Q: The target is single-stranded DNA-binding protein from Bacteroidota, possibly just one domain of it.

Target sequence: MLKAQIIGHIGNDAFVHTNEAGSVANFSVAHSERWKDSKGVQKERTTWVSCSLFDKENVYPYLKKGQQVYVEGFPGAKQYKDREDKLIPQMTIRVNSIQLLGGAKSSGAGNDQETTAGATGAAAGNDVTDDLPF

Starting binder: SAKRRLARRFKRFLRDQLFAEDFSYRRLEREARRLFRGHPRARRFAIRAADRFLDTGDPVGAPYEGLELFKRYLAQ

In silico complex, binder last:
């Protein structure tokens, strides 16, 4: 078994492609770490992982910038060339399981729970987001 | 319509260049100049998406922002 897991925030709304063979949503997840160095200066490091979620069109509308997610799947790596043709590594995950975190959807209906990989993250319920609450 | 076709062409360009296994900034620049010769704003939005990707390290968010900005430009 080869598997990777990340908790982080979606960097921008997912980029969705659909054709006759199926669908994919591409999105990035940022994991941030914060600490103070030996001089007491606050530091921060952000790690980006490129995610692909296949054939889960019911989830795609919830993959919005700022949504916190737990992502699990098959890890990979690819490379790209920057402005100076320097090879830069890029971590990837082909998503097997995703859970929207942080959305407190009150479901007042005695539900035992539901939603570890359901993508109906109660986070969608933020009315302050207005046009498309989760 | 012509705008809708341009938007689809732009989305496909971003997909082909920024999600490629072998993304190259210089290749994206050359292809944007060629494919969007009559559409300087499309070229500018494409290059901005690549610049954002390199500046933030966000391989998916950057192309999405480029596409959304371009779609808003077309809708005005």
């Amino acid at each position: 078994m080869l598997k990777a897991q990340i908790i982080g925030h979606i960097g921008n709304d997912a980029f969705v492609h659909t054709n006759e063979a199926g669908s994919v949503a591409n999105f990035s997840v940022a994991h941030s770490e914060r600490w103070k160095d030996s001089k007491g200066v606050q530091k921060e490091r952000t790690t980006w992982v490129s995610c692909s979620l296949f054939d889960k069109e019911n989830v795609y509308p919830y993959l919005k910038k700022g949504q916190q997610v737990y992502v699990e799947g098959f890890p990979g790596a690819k490379q790209y060339k920057d402005r100076e043709d320097k090879l830069i590594p890029q971590m990837t995950i082909r998503v097997n399981s995703i859970q929207l975190l942080g959305g407190a959807k009150s479901s007042g209906a005695g539900n035992d729970q539901e939603t570890t990989a359901g993508a109906t993250g109660a986070a969608a319920g933020n009315d302050v987001t207005d046009d498309l609450p989760f | 319509s012509a705008k809708r076709r341009l938007a689809r062409r732009f989305k496909r360009f971003l997909r082909d260049q920024l999600f490629a296994e072998d993304f190259s900034y210089r290749r994206l620049e050359r292809e944007a100049r060629r494919l969007f010769r009559g559409h300087p704003r499309a070229r500018r939005f494409a290059i901005r998406a690549a610049d954002r990707f390199l500046d933030t390290g966000d391989p998916v968010g950057a192309p999405y922002e480029g596409l959304e900005l371009f779609k808003r430009y077309l809708a005005q």

A: Every structure and outcome here is a computed prediction, with no measurement behind it.

Q: The first trial makes the binder swaps p.Tyr25Trp and p.Phe53Met. Tyr25, in helix 2, shares a backbone hydrogen bond with target Lys81 and lies against Asp82 and Arg83. Phe53, in helix 3, rests on target Tyr80. What happens?

A: The variant comes out behind the parent sequence, the best design so far, and has no reliable predicted placement. Tryptophan may be too bulky here, or methionine may cover Tyr80 less well than a ring.

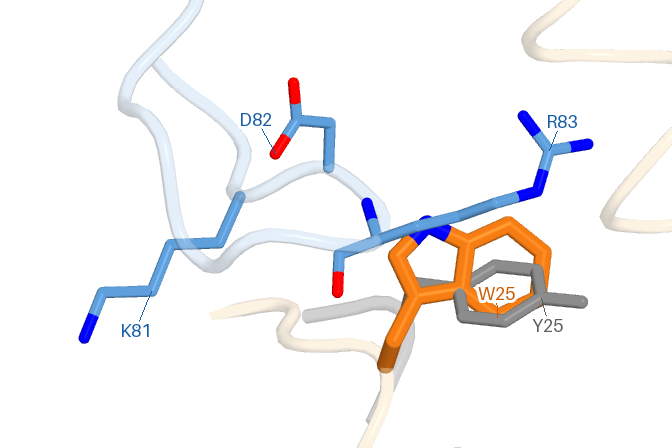
Binder p.Tyr25Trp, overlaid on the parent's pose near Lys81, Asp82 and Arg83, with the old side chain gray, the new orange and target residues blue. The close-ups each come from a single predicted structure, whose polar contacts are dashed; some don't hold up in repeat predictions, and the text doesn't count them.

Q: What about p.Gly38His with p.Leu54Val? Loop residue Gly38 has no stable target contact, while Leu54 in helix 3 meets target Tyr80, Asp82 and Arg83.

A: This pair comes out ahead in the prediction and is carried forward. Val54 keeps those partners, and His38 stays off the interface. Binder Arg26 gains target Glu84, while binder Asp58 loses its hydrogen bond to target Asn12. The smaller valine may fit more easily, though neither swap is tested alone.

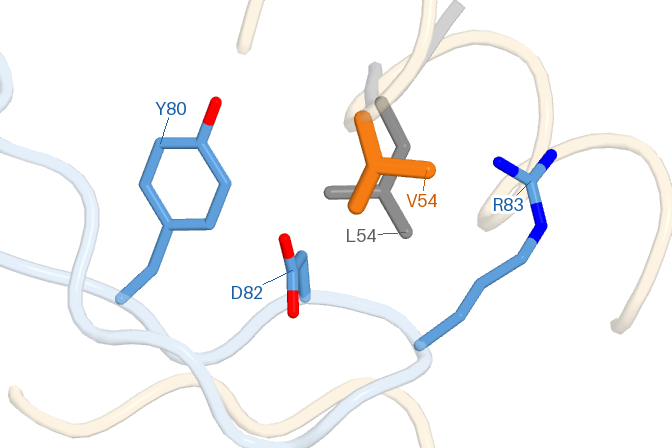
Binder p.Leu54Val with target Tyr80, Asp82 and Arg83.

Q: Next are p.Asp51Glu and p.Asp58Glu. Asp51 in helix 3 forms a salt bridge with target Arg83, and loop residue Asp58 hydrogen-bonds to target Ser28 and touches Trp48.

A: The prediction puts this behind. Glu51 keeps the salt bridge, but Glu58 retains only Trp48, and the binder shifts. Glutamate has the same charge with a longer reach, which may overshoot Ser28.

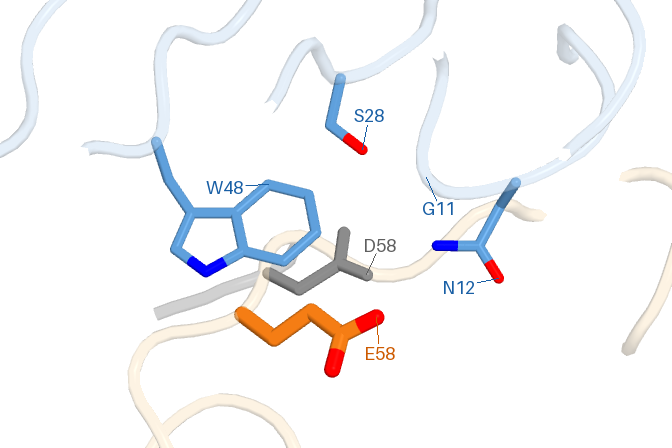
Binder p.Asp58Glu with target Asn12, Ser28 and Trp48.

Q: And p.Lys11Ala with p.Phe53Tyr? Lys11 in helix 1 touches target Phe134, and Phe53 sits on target Tyr80.

A: They come out about level, so the parent sequence stays. Ala11 touches target Leu132 instead. Tyr53 keeps Tyr80, and its hydroxyl allows a hydrogen bond to target Gln90, but the pair shows no net benefit.

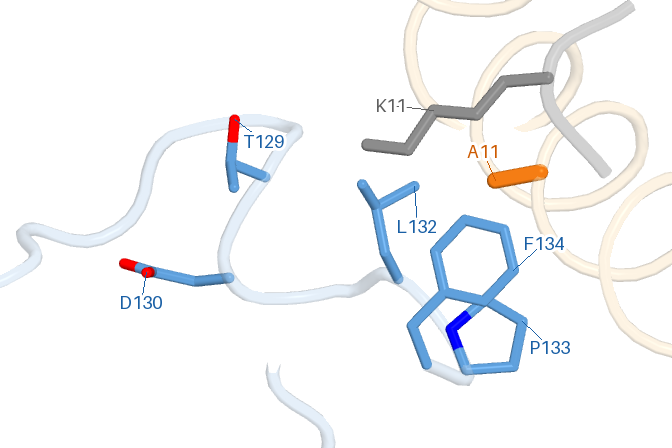
Binder p.Lys11Ala with target Leu132, Pro133 and Phe134.

Q: How do p.Glu21Asp and p.Tyr64His fare? Glu21, in a loop, grazes target Gln79, and Tyr64 in helix 4 lies against target Asn12, Asp13 and Phe15.

A: They come out ahead, and both join the parent sequence. Asp21 brushes target Lys78 and Gln79. His64 keeps Asp13 and Phe15 and hydrogen-bonds to the Asp13 backbone. The binder shifts, bringing helix 1 toward target Phe15, His17 and Asn26. A compact polar ring may suit this partly polar spot, though the credit could belong to either swap.

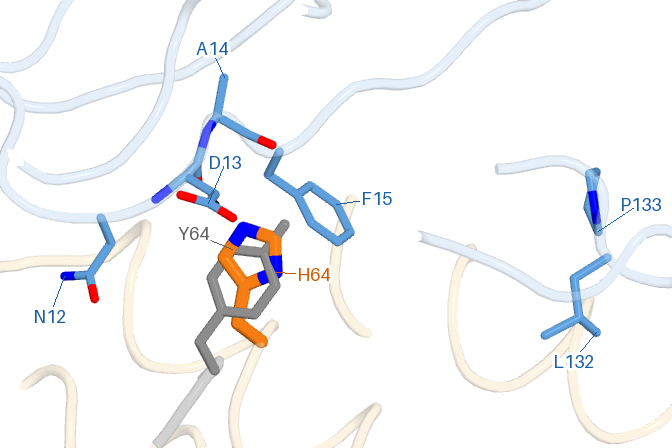
Binder p.Tyr64His with target Asn12, Asp13 and Phe15.

Q: Now p.Arg4Asp accompanies p.Tyr25Trp. Arg4 in helix 1 touches target Asp131, and Tyr25 still lies along target Lys81 to Arg83.

A: The design falls far behind, with no dependable placement. Asp4 would put a negative charge near an acidic target residue. Both trials containing Trp25 also lack a clear pose, which casts suspicion on its bulk.

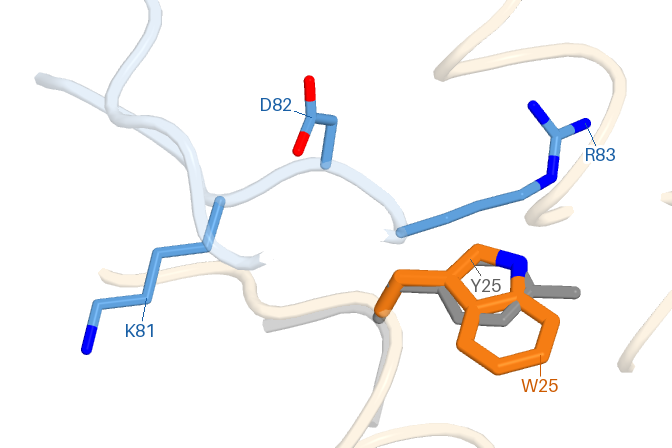
Binder p.Tyr25Trp with target Lys81, Asp82 and Arg83.

Q: What of p.Arg8Asn and p.Leu67Met? Arg8 in helix 1 only skims target Asp131, while Leu67 in helix 4 contacts target Phe15 and Phe134.

A: The prediction is essentially unchanged, and neither is kept. Both new residues touch target Leu132, and Met67 keeps Phe134 but leaves Phe15. Binder Lys71 loses Phe134. These look like roughly even trades.

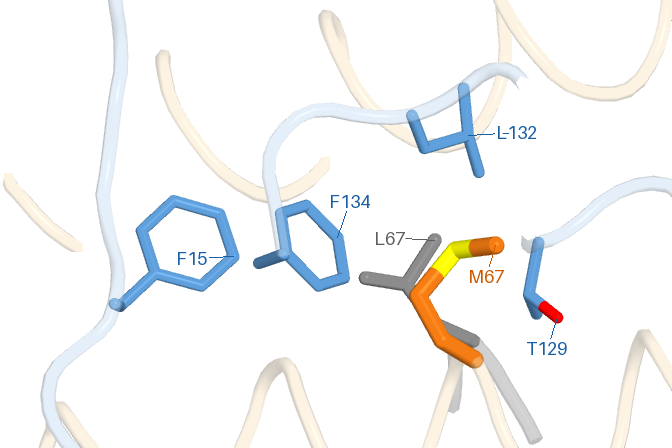
Binder p.Leu67Met with target Phe15, Leu132 and Phe134.

Q: Then come p.Arg8Phe and p.Phe23Leu. Arg8 skims target Asp131, and loop residue Phe23 rests on target Tyr80 while sharing a backbone hydrogen bond with Lys81.

A: This variant comes out behind. Phe8 finds no lasting partner, and although Leu23 keeps both contacts, the binder moves and its His64 loses the bond to target Asp13. Leucine may match Tyr80's flat ring less well, or an unpartnered Phe8 may be the cost.

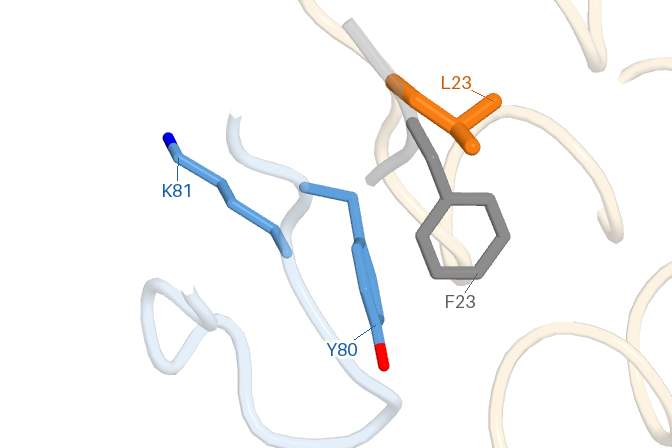
Binder p.Phe23Leu with target Tyr80 and Lys81.

Q: What happens with p.Phe19Tyr and p.Lys71Ile? Phe19 in helix 1 meets target Phe15 and Asn26, and Lys71 in helix 4 meets target Phe134.

A: The prediction places them far behind. Tyr19 touches target His17 instead, and Ile71 has no consistent contact. As the pose changes, binder Phe53 leaves target Tyr80, and binder Arg26 loses its bond to the target Arg83 backbone. The added hydroxyl may not fit beside Phe15, and isoleucine may lack lysine's reach.

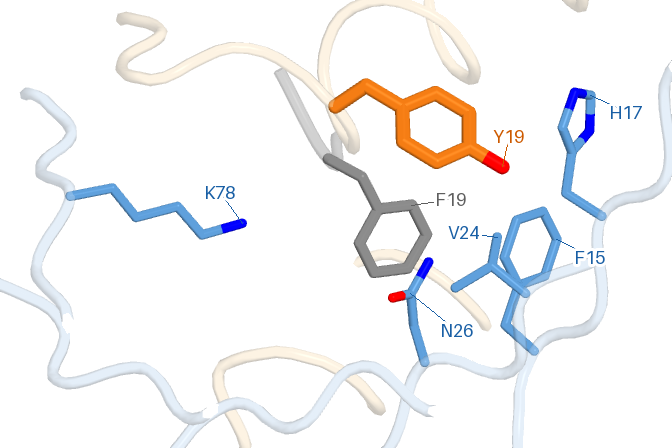
Binder p.Phe19Tyr with target Phe15, His17 and Asn26.

Q: Consider p.Arg15Pro with p.Asp55Asn. Binder Arg15 in helix 1 lies against target Phe15 and His17, and Asp55 in helix 3 forms a salt bridge with target Arg83.

A: These come out far behind, and no convincing complex emerges. Proline tends to break helices, and asparagine lacks the charge for a salt bridge. Either could be responsible.

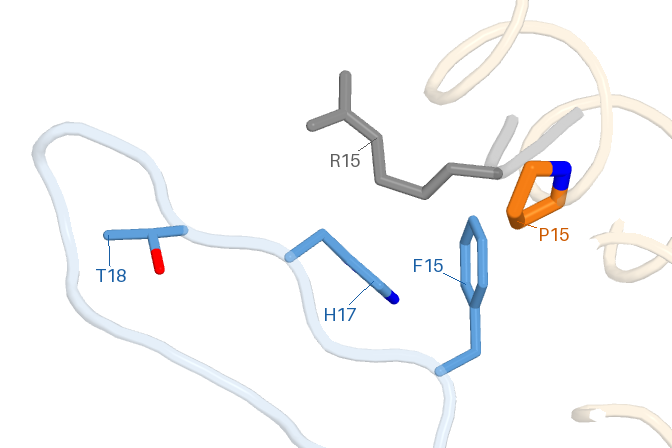
Binder p.Arg15Pro, overlaid on the parent's pose near target Phe15, His17 and Thr18.

Q: And p.Ala7Gln with p.Phe53Met? Ala7 in helix 1 just reaches target Leu132, and Phe53 rests on target Tyr80.

A: The pair lands behind the parent sequence. Gln7 makes no regular contact. Met53 still touches Tyr80, but the binder shifts and its Leu67 leaves target Phe15. Both Met53 variants trail, suggesting a preference for a ring, though each carries another swap.

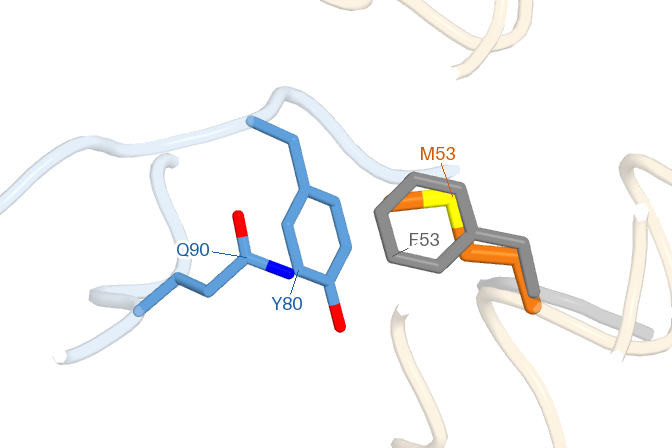
Binder p.Phe53Met with target Tyr80 and Gln90.

Q: How about p.Lys11Phe and p.Val60Leu? Lys11 now touches target Phe15, and Val60 in helix 4 sits against Asn26 and Phe27 on a target strand.

A: They come out behind in the prediction. Phe11 touches target Val128 instead, while Leu60 keeps its partners. The binder moves, and its Arg26 loses the salt bridge to target Asp85. The larger leucine may nudge helix 4 outward, although Phe11 could also cause the shift.

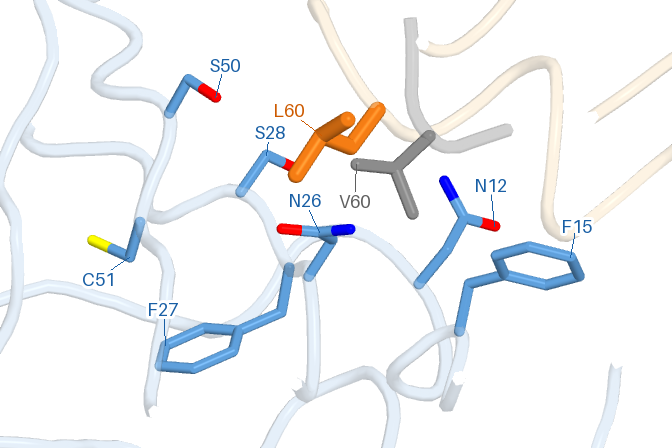
Binder p.Val60Leu with target Asn26, Phe27 and Ser28.

Q: Next, p.Phe23Leu is paired with p.Val60Arg. Phe23 engages target Tyr80 and Lys81, and Val60 engages target Asn26 and Phe27.

A: This one is far behind, without a trustworthy pose. Leu23 still permits docking in its earlier trial, so suspicion falls mainly on Arg60, a long, charged residue where space seems limited.

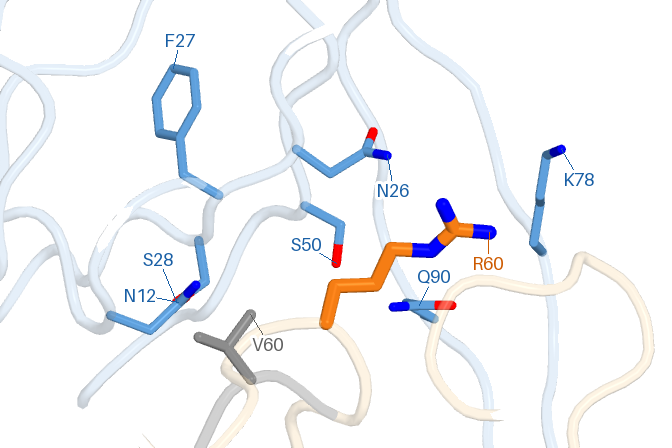
Binder p.Val60Arg with target Asn26, Phe27 and Ser28.

Q: What do p.Phe53Tyr and p.Asp58Ser do? Phe53 touches target Tyr80, and Asp58 currently hydrogen-bonds to target Asn12 and Ser28.

A: Together they come out behind. Tyr53 again bonds to target Gln90, but Ser58 only grazes Ser28 and Gln90, and the pose shifts. Since Tyr53 also appears in a level trial, losing aspartate's hydrogen bonds is the likelier cause.

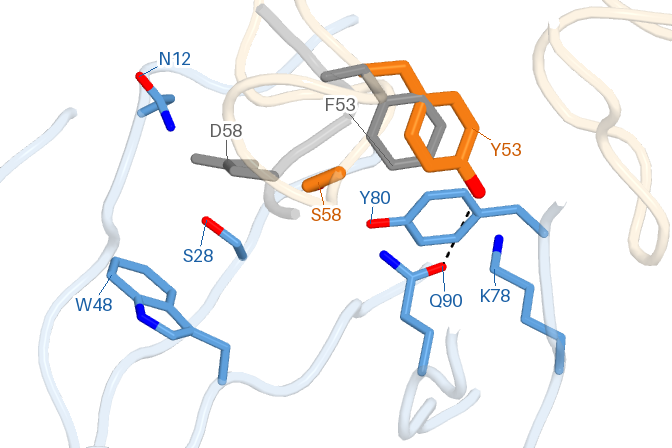
Binder p.Phe53Tyr and p.Asp58Ser with target Asn12, Ser28, Tyr80 and Gln90.

Q: Now take p.Arg15Met and p.Pro63Ile. Binder Arg15 contacts target Phe15 and His17, and Pro63 in helix 4 also touches target Phe15.

A: The design comes out far ahead and becomes the parent sequence. Met15 and Ile63 keep the same partners. Elsewhere, binder Asp21 gains a salt bridge to target Lys78, and binder Phe53 reaches target Gln90, though a few other contacts drop away. Nonpolar side chains probably cover Phe15 better, and removing proline may steady helix 4. The two contributions cannot be separated.

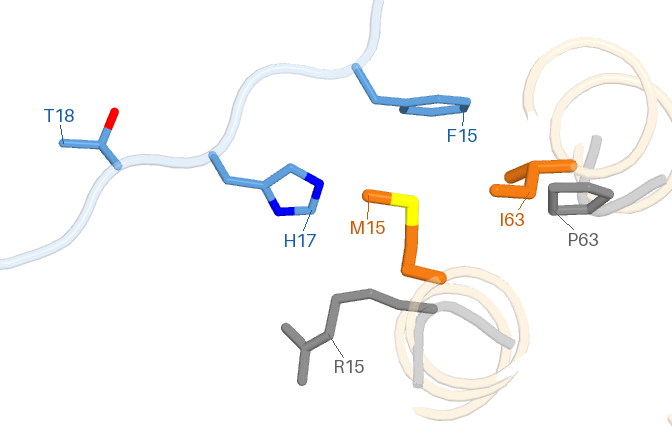
Binder p.Arg15Met and p.Pro63Ile with target Phe15, His17 and Thr18.

Q: What about p.Leu18Ile in helix 1 and p.Glu31Arg in helix 2? Neither original residue has a persistent target contact.

A: The variant comes out about even and is not adopted. Both new residues also stay off the target, which probably explains why even a charge reversal matters little.

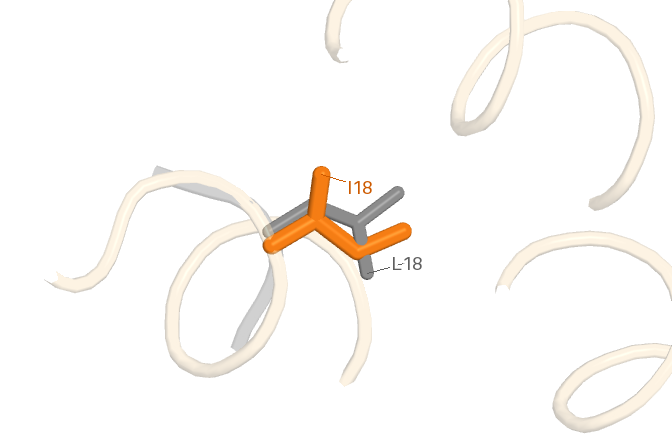
Binder p.Leu18Ile, with no target residue near enough to draw.

Q: And p.Asp58Ala with p.Ala75Ser? Asp58 hydrogen-bonds to target Ser28 and touches Trp48, while the backbone of Ala75 in helix 4 bonds to target Asn126.

A: The prediction has them behind. Ala58 keeps Trp48 but cannot make the side-chain bond to Ser28, and Ser75 loses hold of the target. Every replacement for Asp58 gives up that Ser28 bond and trails, suggesting it matters, though none is tested alone.

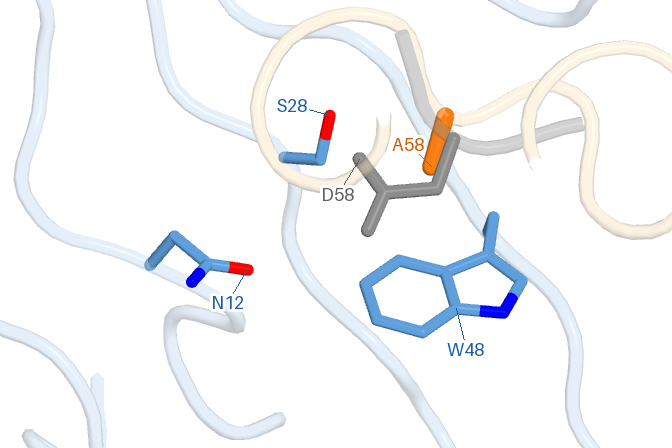
Binder p.Asp58Ala with target Asn12, Ser28 and Trp48.

Q: Which design is best overall?

A: The one carrying p.Arg15Met, p.Glu21Asp, p.Gly38His, p.Leu54Val, p.Pro63Ile and p.Tyr64His. It comes out far ahead of the start, with a confidently predicted interface.

Final binder: SAKRRLARRFKRFLMDQLFADDFSYRRLEREARRLFRHHPRARRFAIRAADRFVDTGDPVGAIHEGLELFKRYLAQ

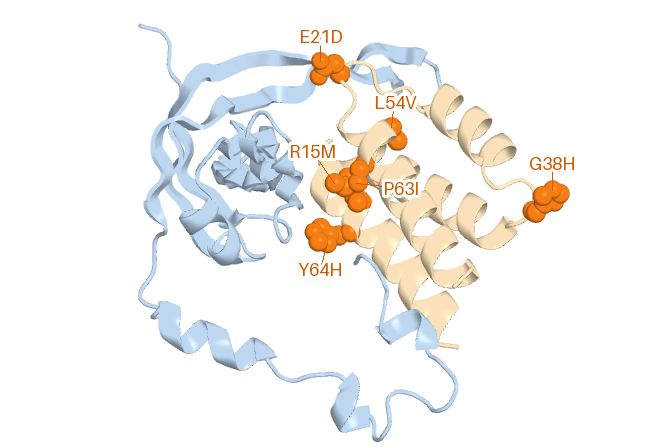
The final complex, with the target pale blue, the binder pale orange and the changed side chains as orange spheres.

Q: What does this target want from a binder?

A: The predictions favor largely nonpolar cover for target Phe15, supplied by binder Met15, Phe19, Val60, Ile63 and Leu67, with His64 alongside bonding to the target Asp13 backbone. Binder Leu67, Phe70 and Lys71 also meet Phe134 in the target's tail.

Along target Tyr80 to Asp85, they favor aromatic rings at binder positions 23 and 53, tyrosine at 25 and a compact valine at 54, with backbone hydrogen bonds to target Lys81. Complementary charges complete the site: binder Asp51 and Asp55 face target Arg83, binder Arg26 faces target Asp85, and binder Asp21 faces target Lys78. Binder position 58 appears to need aspartate's short reach to target Ser28.

The predictions lean against extra bulk at binder positions 25 and 60, a hydroxyl at 19, proline within helix 1, and removing the charge at 55. Because the swaps all come in pairs, these preferences remain inferences, best supported where several trials agree.